# Mutating a minibinder against an L,D-transpeptidase domain

The target is an L,D-transpeptidase catalytic domain-containing protein, and the binder is a 70-residue helical miniprotein. All structures and outcomes here were computed, and none was measured.

Target sequence: MTKYVNDNKIKSPTSFLLTTDLKAKQTYVFEDNKGTWKELYRWPSTIGAPVTPTITGTFHISGRKPSFGTDRYQVKHATRIKDGYYYHSVLYDPSGVRIIDDRLGEALSHGCIRLAPEHAKWIYDNILDGTTVLIH

Starting binder: QIDLSFLSEELQDELYQMLSIMPGYENMSFEELKRQFRSALRNDGITEKPTEEELRKAFEYELRQVEAAR

Backbone model:
């Protein structure tokens, strides 16, 4: 991934670039280092199931929700990629206290990208709106 | 017709959000899916409410996509 984003001169209007590799089921955080993207983090991710895939392309972060959910499940630290597609935590109970589905590295969602709680929070806290997201 | 354009973009986004965190939704009854979607809208402070017919159509299209991909 690092070679790809640098060879293709991927641009981001902020100091960060997010990528998600749907085959590897991994999300990368790159930080700008004097005009070169340096890999800061690499995180296992759950993505859309094959029949309901995660969107591919180049997007820009556009808002966030501290949580969203139903009477059955809640997720935390949701950061919007585009439309109804978010980075967010693994699944909690409706009160947001207990994790009930922590599966990562799998293709299970309707398109959102699930991360470990601390990783979803890191994006939520540190990634500014407009930051480039590349999903392929 | 296979898209959800009869729903507003806000409702489409909420539907995709909900389904992404609802393991086993393809096995839920219409009444259960309706209840969960209304809870999701309430939790996000969305006051727009689709009709029962719109919900039925939306869930049928989503379930047909799952069936067709098998």
């Amino acid at each position: 991934m690092t070679k790809y984003v640098n060879d293709n001169k991927i641009k981001s209007p902020t100091s960060f670039l997010l990528t998600t590799d749907l085959k590897a089921k991994q999300t990368y955080v790159f930080e700008d280092n004097k005009g070169t993207w340096k890999e800061l983090y690499r995180w296992p991710s759950t993505i859309g199931a094959p029949v309901t895939p995660t969107i591919t392309g180049t997007f820009h972060i556009s808002g966030r929700k501290p949580s969203f959910g139903t009477d059955r499940y809640q997720v935390k630290h949701a950061t919007r990629i585009k439309d109804g597609y978010y980075y967010h935590s693994v699944l909690y109970d409706p009160s947001g206290v207990r994790i009930i589905d922590d599966r990562l590295g799998e293709a299970l969602s309707h398109g959102c990208i699930r991360l470990a709680p601390e990783h979803a929070k890191w994006i939520y806290d540190n990634i500014l709106d407009g930051t480039t997201v590349l999903i392929h | 017709q296979i898209d959800l354009s009869f729903l507003s973009e806000e409702l489409q986004d909420e539907l995709y959000q909900m389904l992404s965190i609802m393991p086993g939704y393809e096995n839920m009854s219409f009444e259960e899916l309706k209840r969960q979607f209304r809870s999701a809208l309430r939790n996000d402070g969305i006051t727009e409410k689709p009709t029962e017919e719109e919900l039925r159509k939306a869930f049928e299209y989503e379930l047909r996509q799952v069936e067709a991909a098998r």

The target's site combines strand residues, including K65, F68, V75, Y85, Y86 and H88, with loops bearing T70 to Y73, D83 and G84, and S109 to C112. In the starting model, the binder's helix 1 lay across this surface, helix 2 ran alongside target residues 69 to 72, and helix 3 reached target H110 and V51.

Each mutant was made from and compared with the incumbent, the best design up to that point. Mutated positions always belong to the binder.

## 1. E32->T, N43->D, V66->F

In helix 2, E32 formed a salt bridge with target R72, and N43 hydrogen-bonded to the backbone of target G69. V66 only grazed target V51.

The mutant came out far behind in the prediction, with no reliable docked arrangement. Threonine gives up the charge pairing and aspartate cannot donate a side-chain hydrogen bond, so either could have contributed.

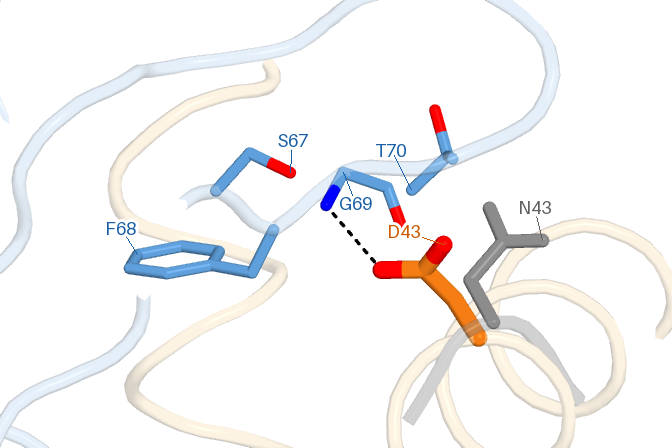
N43->D is shown near target S67 to T70, with the old side chain gray, the new one orange and target residues blue. Each close-up shows one of several predicted models, with close polar atoms joined by dashes; some don't hold up in repeat predictions, and the text doesn't count them.

## 2. Y16->M, S20->F, N43->K

Y16 rested against target Y85 and H110, and N43 bonded to target G69. The side chain of S20 hydrogen-bonded to the backbone of target H110, G111 and C112.

Predicted affinity was much lower, and the complex could not be modelled with confidence. Phenylalanine lacks serine's hydroxyl and needs far more room, making position 20 a plausible cause.

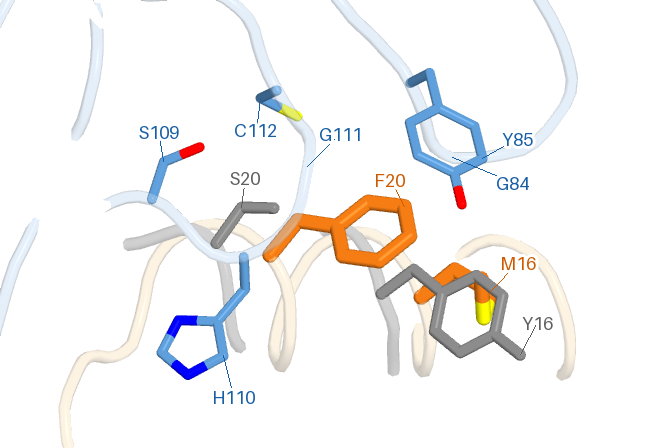
S20->F and Y16->M are shown with target G84, Y85 and S109 to C112.

## 3. Y16->H, R38->K

Y16 lay against target Y85 and H110, while R38 in helix 2 had no lasting target contact.

The pair was predicted to be severely damaging. No dependable binding mode emerged, so the contacts offer no explanation for such a large response to modest substitutions.

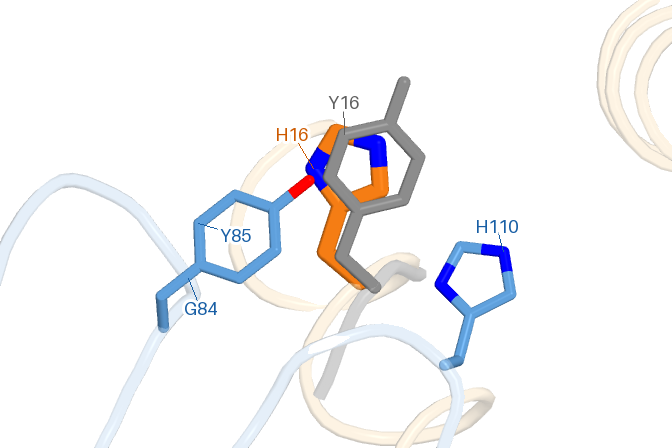
Y16->H is shown beside target G84, Y85 and H110.

## 4. S20->H, A40->F, Q65->E

S20 bonded to the target's H110 to C112 backbone. A40 sat at the fringe of target G69 and T70, and Q65 made no persistent contact.

The modelled interaction got much weaker, leaving the binder's placement uncertain. Rings replaced two small side chains close to the target, which suggests crowding.

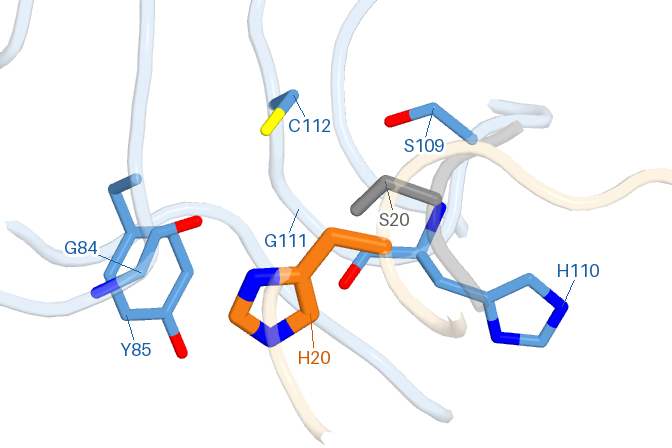
S20->H is shown with target G84, Y85 and S109 to C112.

## 5. Y16->H, Q65->E

These mutations combined a change at Y16, the neighbour of target Y85 and H110, with one at the noncontacting Q65.

This mutant finished well behind the incumbent in the prediction. H16 leaned on target G84 and E65 brushed target V51. New contacts included a salt bridge from binder D13 to target R80, but binder S20 lost its bonds to the target's H110 to C112 backbone. In this setting, the changes may have shifted helix 1 enough to unseat the serine.

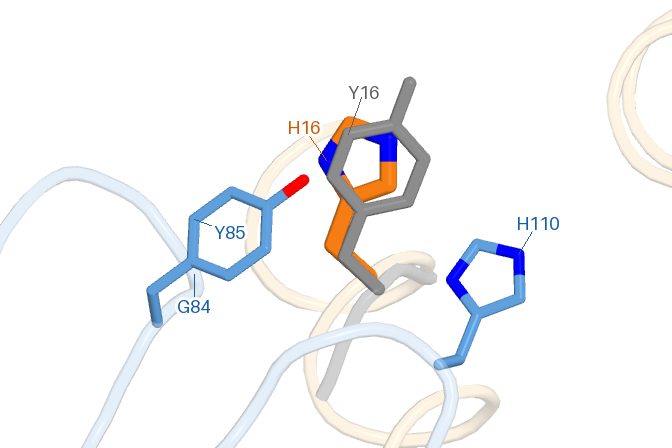
Y16->H is shown next to target G84, Y85 and H110.

## 6. E32->A, S39->N, A40->G

All three positions were in helix 2. E32 paired with target R72, S39 hydrogen-bonded to both the backbone and side chain of target D71, and A40 lay near target G69 and T70.

Predicted affinity fell steeply, and no trustworthy complex was obtained. A lost salt bridge, a longer side chain facing target D71 and a helix-weakening glycine are all possible reasons.

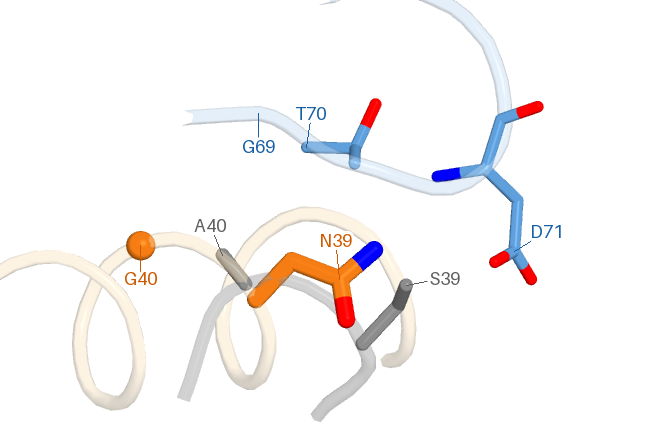
S39->N and A40->G are shown near target G69, T70 and D71, with the mutant overlaid on the earlier design's pose.

## 7. M28->R, E62->R

M28, in a binder loop, lay against target R72. E62 in helix 3 hydrogen-bonded to target H110.

The two arginines were predicted to be highly damaging, and the docking was unresolved. R28 would bring positive charge toward target R72, while R62 would remove a hydrogen-bond acceptor beside target H110.

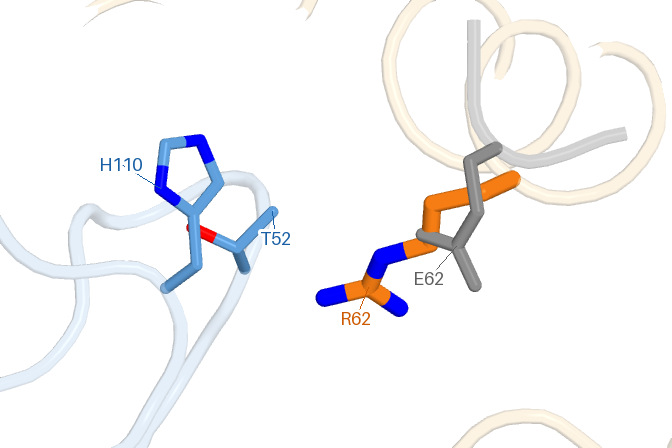
E62->R is shown with target T52 and H110.

## 8. Y16->M, S20->F, D44->N

Y16 and S20 both touched target H110, and D44 made a salt bridge with target K65.

The modelled interaction became far weaker, without a credible pose. Mutant 2 shared M16 and F20 and fared similarly, which points toward that pair without separating them.

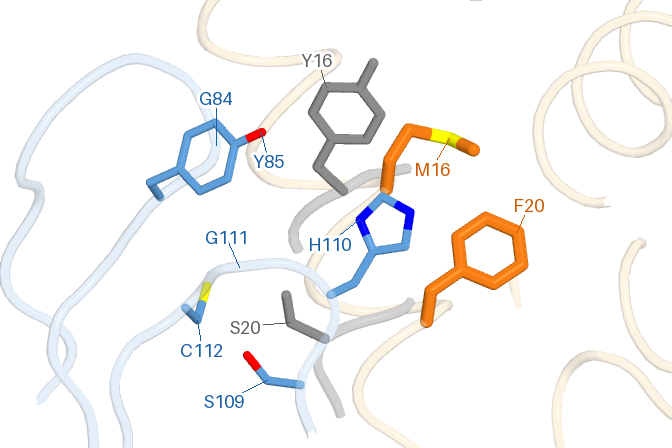
S20->F and Y16->M are shown with target G84, Y85 and S109 to C112, with the mutant placed on the earlier design's pose.

## 9. S20->M, E62->F, Q65->E

S20 bonded to the backbone at and beyond target H110, and E62 also bonded to that histidine. Q65 had no regular partner.

Predicted affinity was far lower, and the model found no convincing fit. Two polar partners of the same target loop had become larger and hydrophobic, probably leaving its hydrogen-bonding groups unsatisfied.

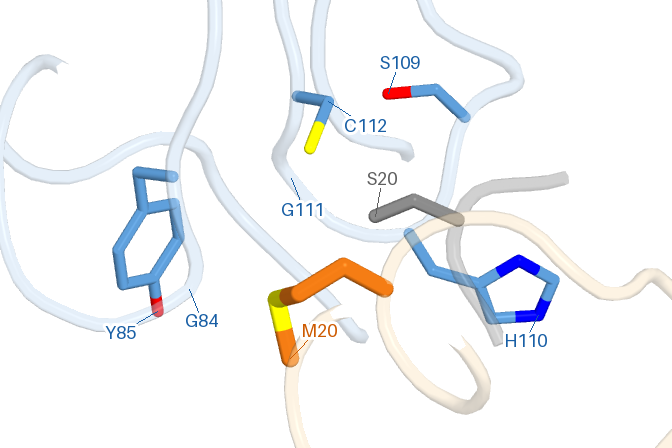
S20->M is shown among target G84, Y85 and S109 to C112.

## 10. E14->N, E52->D

E14 in helix 1 formed a salt bridge with target K65. E52 in helix 3 made no sustained contact.

The mutations were predicted to be tolerated, with essentially no change, and the incumbent stayed. N14 only skimmed target K65, D52 remained off the interface, and binder Q36 stopped packing against target R72. The E14 salt bridge thus appeared dispensable, perhaps because binder D44 also paired with that lysine.

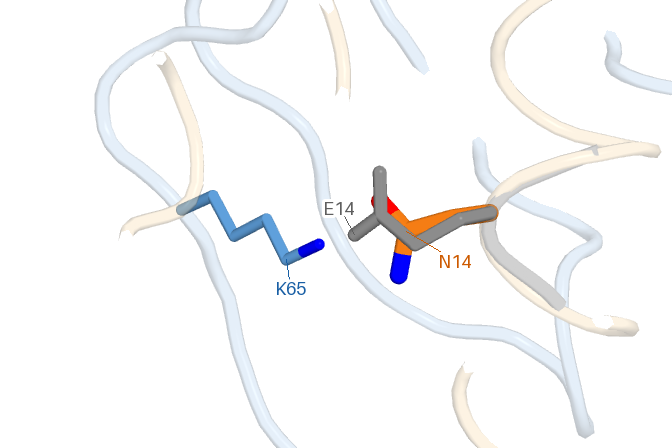
E14->N is shown beside target K65.

## 11. L19->P, D44->R, A69->S

L19 touched target H110, D44 paired with target K65, and A69 rested on target V51.

The mutant trailed by a wide margin in the prediction and had no well-defined placement. Proline probably distorted helix 1 right beside binder S20, and R44 may have repelled target K65.

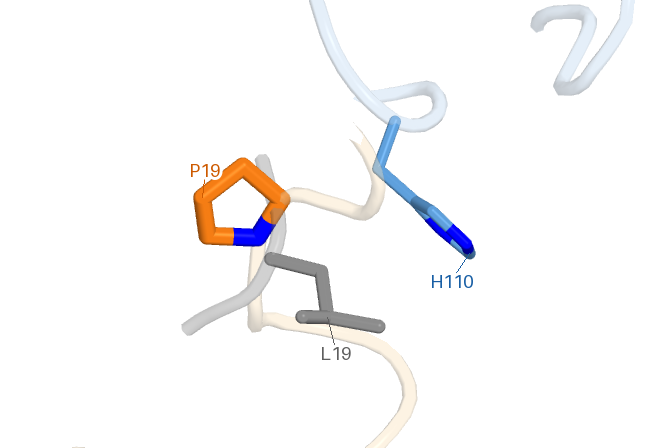
L19->P is shown near target H110, with the mutant superimposed on the earlier design's pose.

## 12. Q17->F, R38->K, Q65->E

Q17 hydrogen-bonded to target K65 and Y86 and lay against target F68, G84 and Y86. Neither R38 nor Q65 engaged the target consistently.

Predicted affinity was much higher, and this mutant became the incumbent. F17 nestled among target K65, F68, V75, A78, Y86, H88 and C112, while K38 and E65 made no lasting contacts. Binder E14 traded its salt bridge for packing on target F68, M18 joined it there, and D13 paired with target R80.

The likeliest reason is that the phenyl ring filled a largely hydrophobic pocket that glutamine had only partly occupied, although F17 was not tested alone.

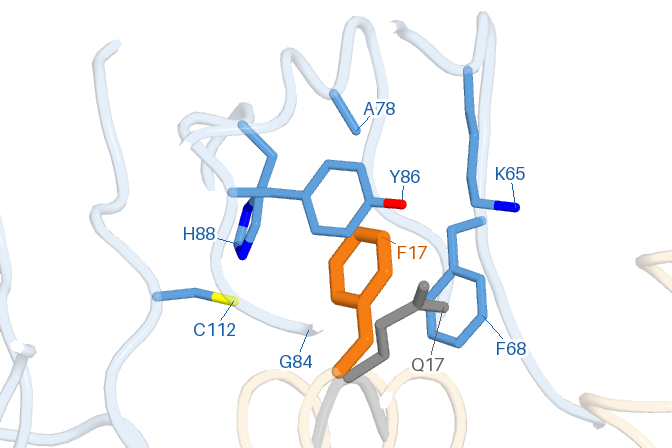
Q17->F is shown among target K65, F68, A78, G84, Y86, H88 and C112.

## 13. E14->N, Y16->H

In the new incumbent, E14 rested on target F68 and Y16 on target H110.

The mutant came out ahead in the prediction, and both mutations were carried forward. N14 kept the contact with target F68. H16 sat against target G84, Y85 and H110, hydrogen-bonding to Y85 and to the backbones of G84 and H110. Binder Y25 and E62 each added a hydrogen bond to target H110.

Histidine's compact, polar ring seems suited to this backbone-lined spot. Yet mutants 3 and 5 also carried it, so any benefit evidently depended on its surroundings, possibly on F17 steadying the helix or on the accompanying N14.

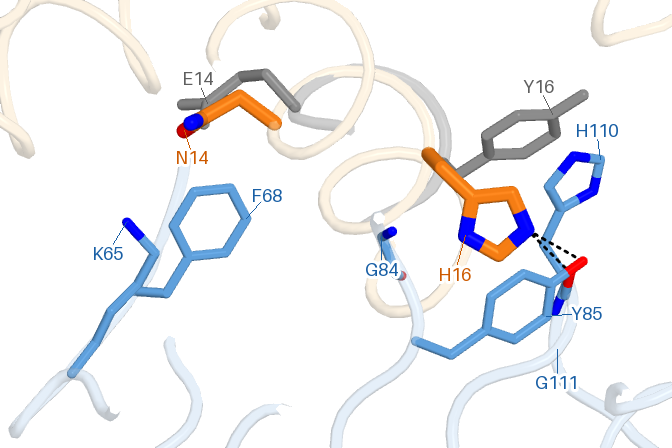
Y16->H and E14->N are shown with target K65, F68, G84, Y85, H110 and G111.

## 14. S20->R, Y25->F, E65->R

S20 held the target's H110 to C112 backbone, Y25 packed against and hydrogen-bonded to target H110, and E65 grazed target V51.

The set was predicted to be very damaging. R20 reached toward target Y85 and the backbone of D83, keeping only a main-chain bond from the serine's network with the H110 loop. F25 kept its packing but lost its hydrogen bond, R65 made only glancing contacts, and binder H16 came away from target G84. Arginine was probably too long for the serine's niche.

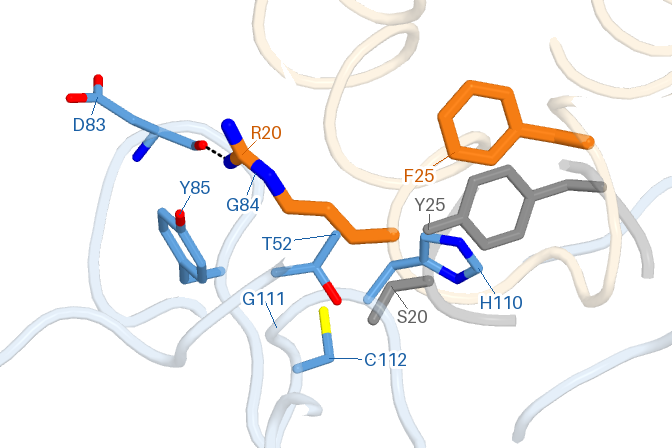
S20->R and Y25->F are shown with target T52, D83 to Y85 and H110 to C112.

## 15. I2->P, E52->D, E54->Q

I2 lay in the binder's N-terminal loop, and E52 and E54 in helix 3. None was in steady contact with the target.

The modelled interaction got stronger, and the mutant took over as incumbent. The new residues also stayed off the interface, so contacts do not explain the gain. An effect on the binder's own fold or charge is conceivable.

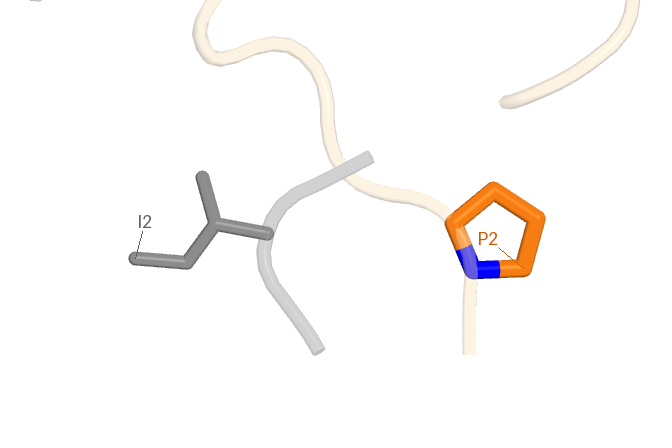
I2->P is shown with the old binder overlaid on the new pose and no target residue close enough to draw.

## 16. F17->M, E32->V, N43->T

F17 filled the pocket around target F68 and Y86, E32 paired with target R72, and N43 bonded to the backbone of target G69.

Predicted affinity dropped sharply. M17 retained target K65, F68 and Y86 but no longer reached V75, A78, H88 or C112. V32 hardly met target R72, whereas T43 preserved the backbone bond. Poorer pocket filling and the missing salt bridge probably both mattered.

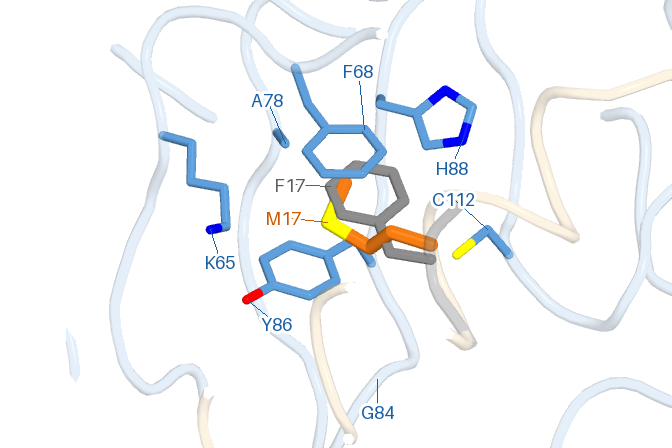
F17->M is shown among target K65, F68, A78, G84, Y86, H88 and C112.

## 17. Y25->F, R42->E, D44->N

Y25 hydrogen-bonded to target H110. R42 had a salt bridge with target D71, and D44 paired with target K65 while touching F68.

This mutant fell behind in the prediction. F25 still lay against target H110 without the bond, E42 lost touch with the target, and N44 only brushed target S67 and F68. Binder D13 and N14 took up interactions with target K65, apparently without making up for the losses.

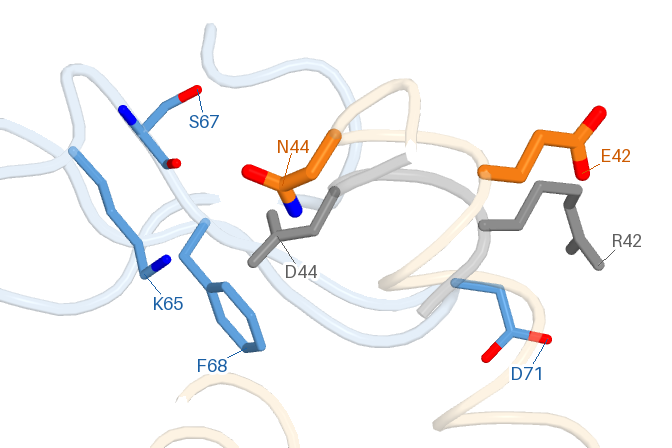
D44->N and R42->E are shown with target K65, S67, F68 and D71.

## 18. L19->E, S20->Y, S39->Q

L19 packed against target H110. S20 bonded to target S109 and the H110 to C112 backbone, while S39 touched target T70 and bonded to D71.

The modelled interaction was far weaker, and no pose could be trusted. Both closely bonded serines had been enlarged, so steric crowding is a reasonable inference.

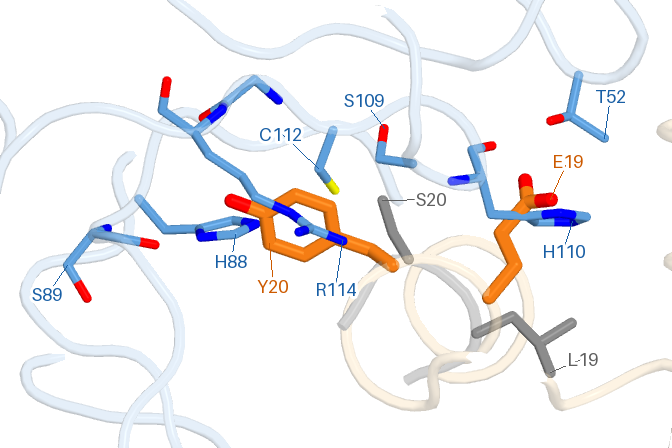
S20->Y and L19->E are shown near target H88, S89 and S109 to R114, with the mutant laid over the earlier design's pose.

## What the target wants from a binder

Mutant 15 was the best design overall, far ahead of the start in the prediction and with a confidently modelled interface. It carried I2->P, E14->N, Y16->H, Q17->F, R38->K, E52->D, E54->Q and Q65->E.

Final binder: QPDLSFLSEELQDNLHFMLSIMPGYENMSFEELKRQFKSALRNDGITEKPTDEQLRKAFEYELREVEAAR

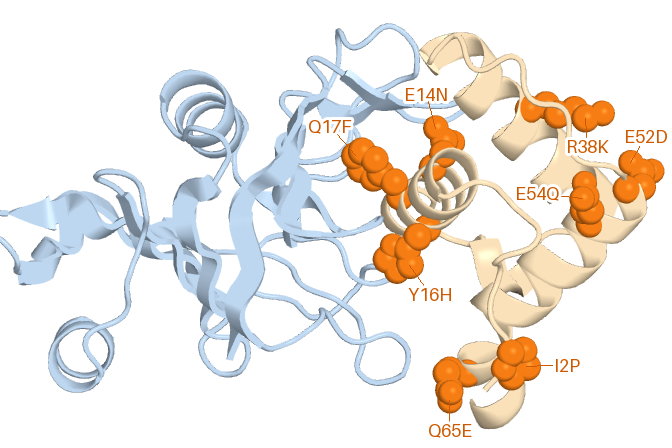
The final complex is shown with the target pale blue, the binder pale orange and side chains that differ from the start as orange spheres.

The predictions favor an interface built on helix 1. Binder position 17 suits an aromatic ring that reaches target V75, A78 and H88, with M18 and I21 covering target F68 nearby. Position 20 suits a small hydroxyl bonded to the target's S109 to C112 loop. With F17 and N14 present, histidine at 16 links target G84, Y85 and H110, while position 14 does not need a charge.

Around this core, the models favor keeping binder Y25 and E62 as hydrogen-bonding partners of target H110, and S39 as a partner of target D71. They also favor complementary charges: binder E32, R42 and D44 opposite target R72, D71 and K65, respectively.

The clearest thing to avoid is bulk at position 20, since every mutant that enlarged it came out far behind in the prediction. Proline in helix 1 and charge reversal at the salt bridges also look unfavorable. All mutations were made in groups, so these preferences remain inferences about individual positions.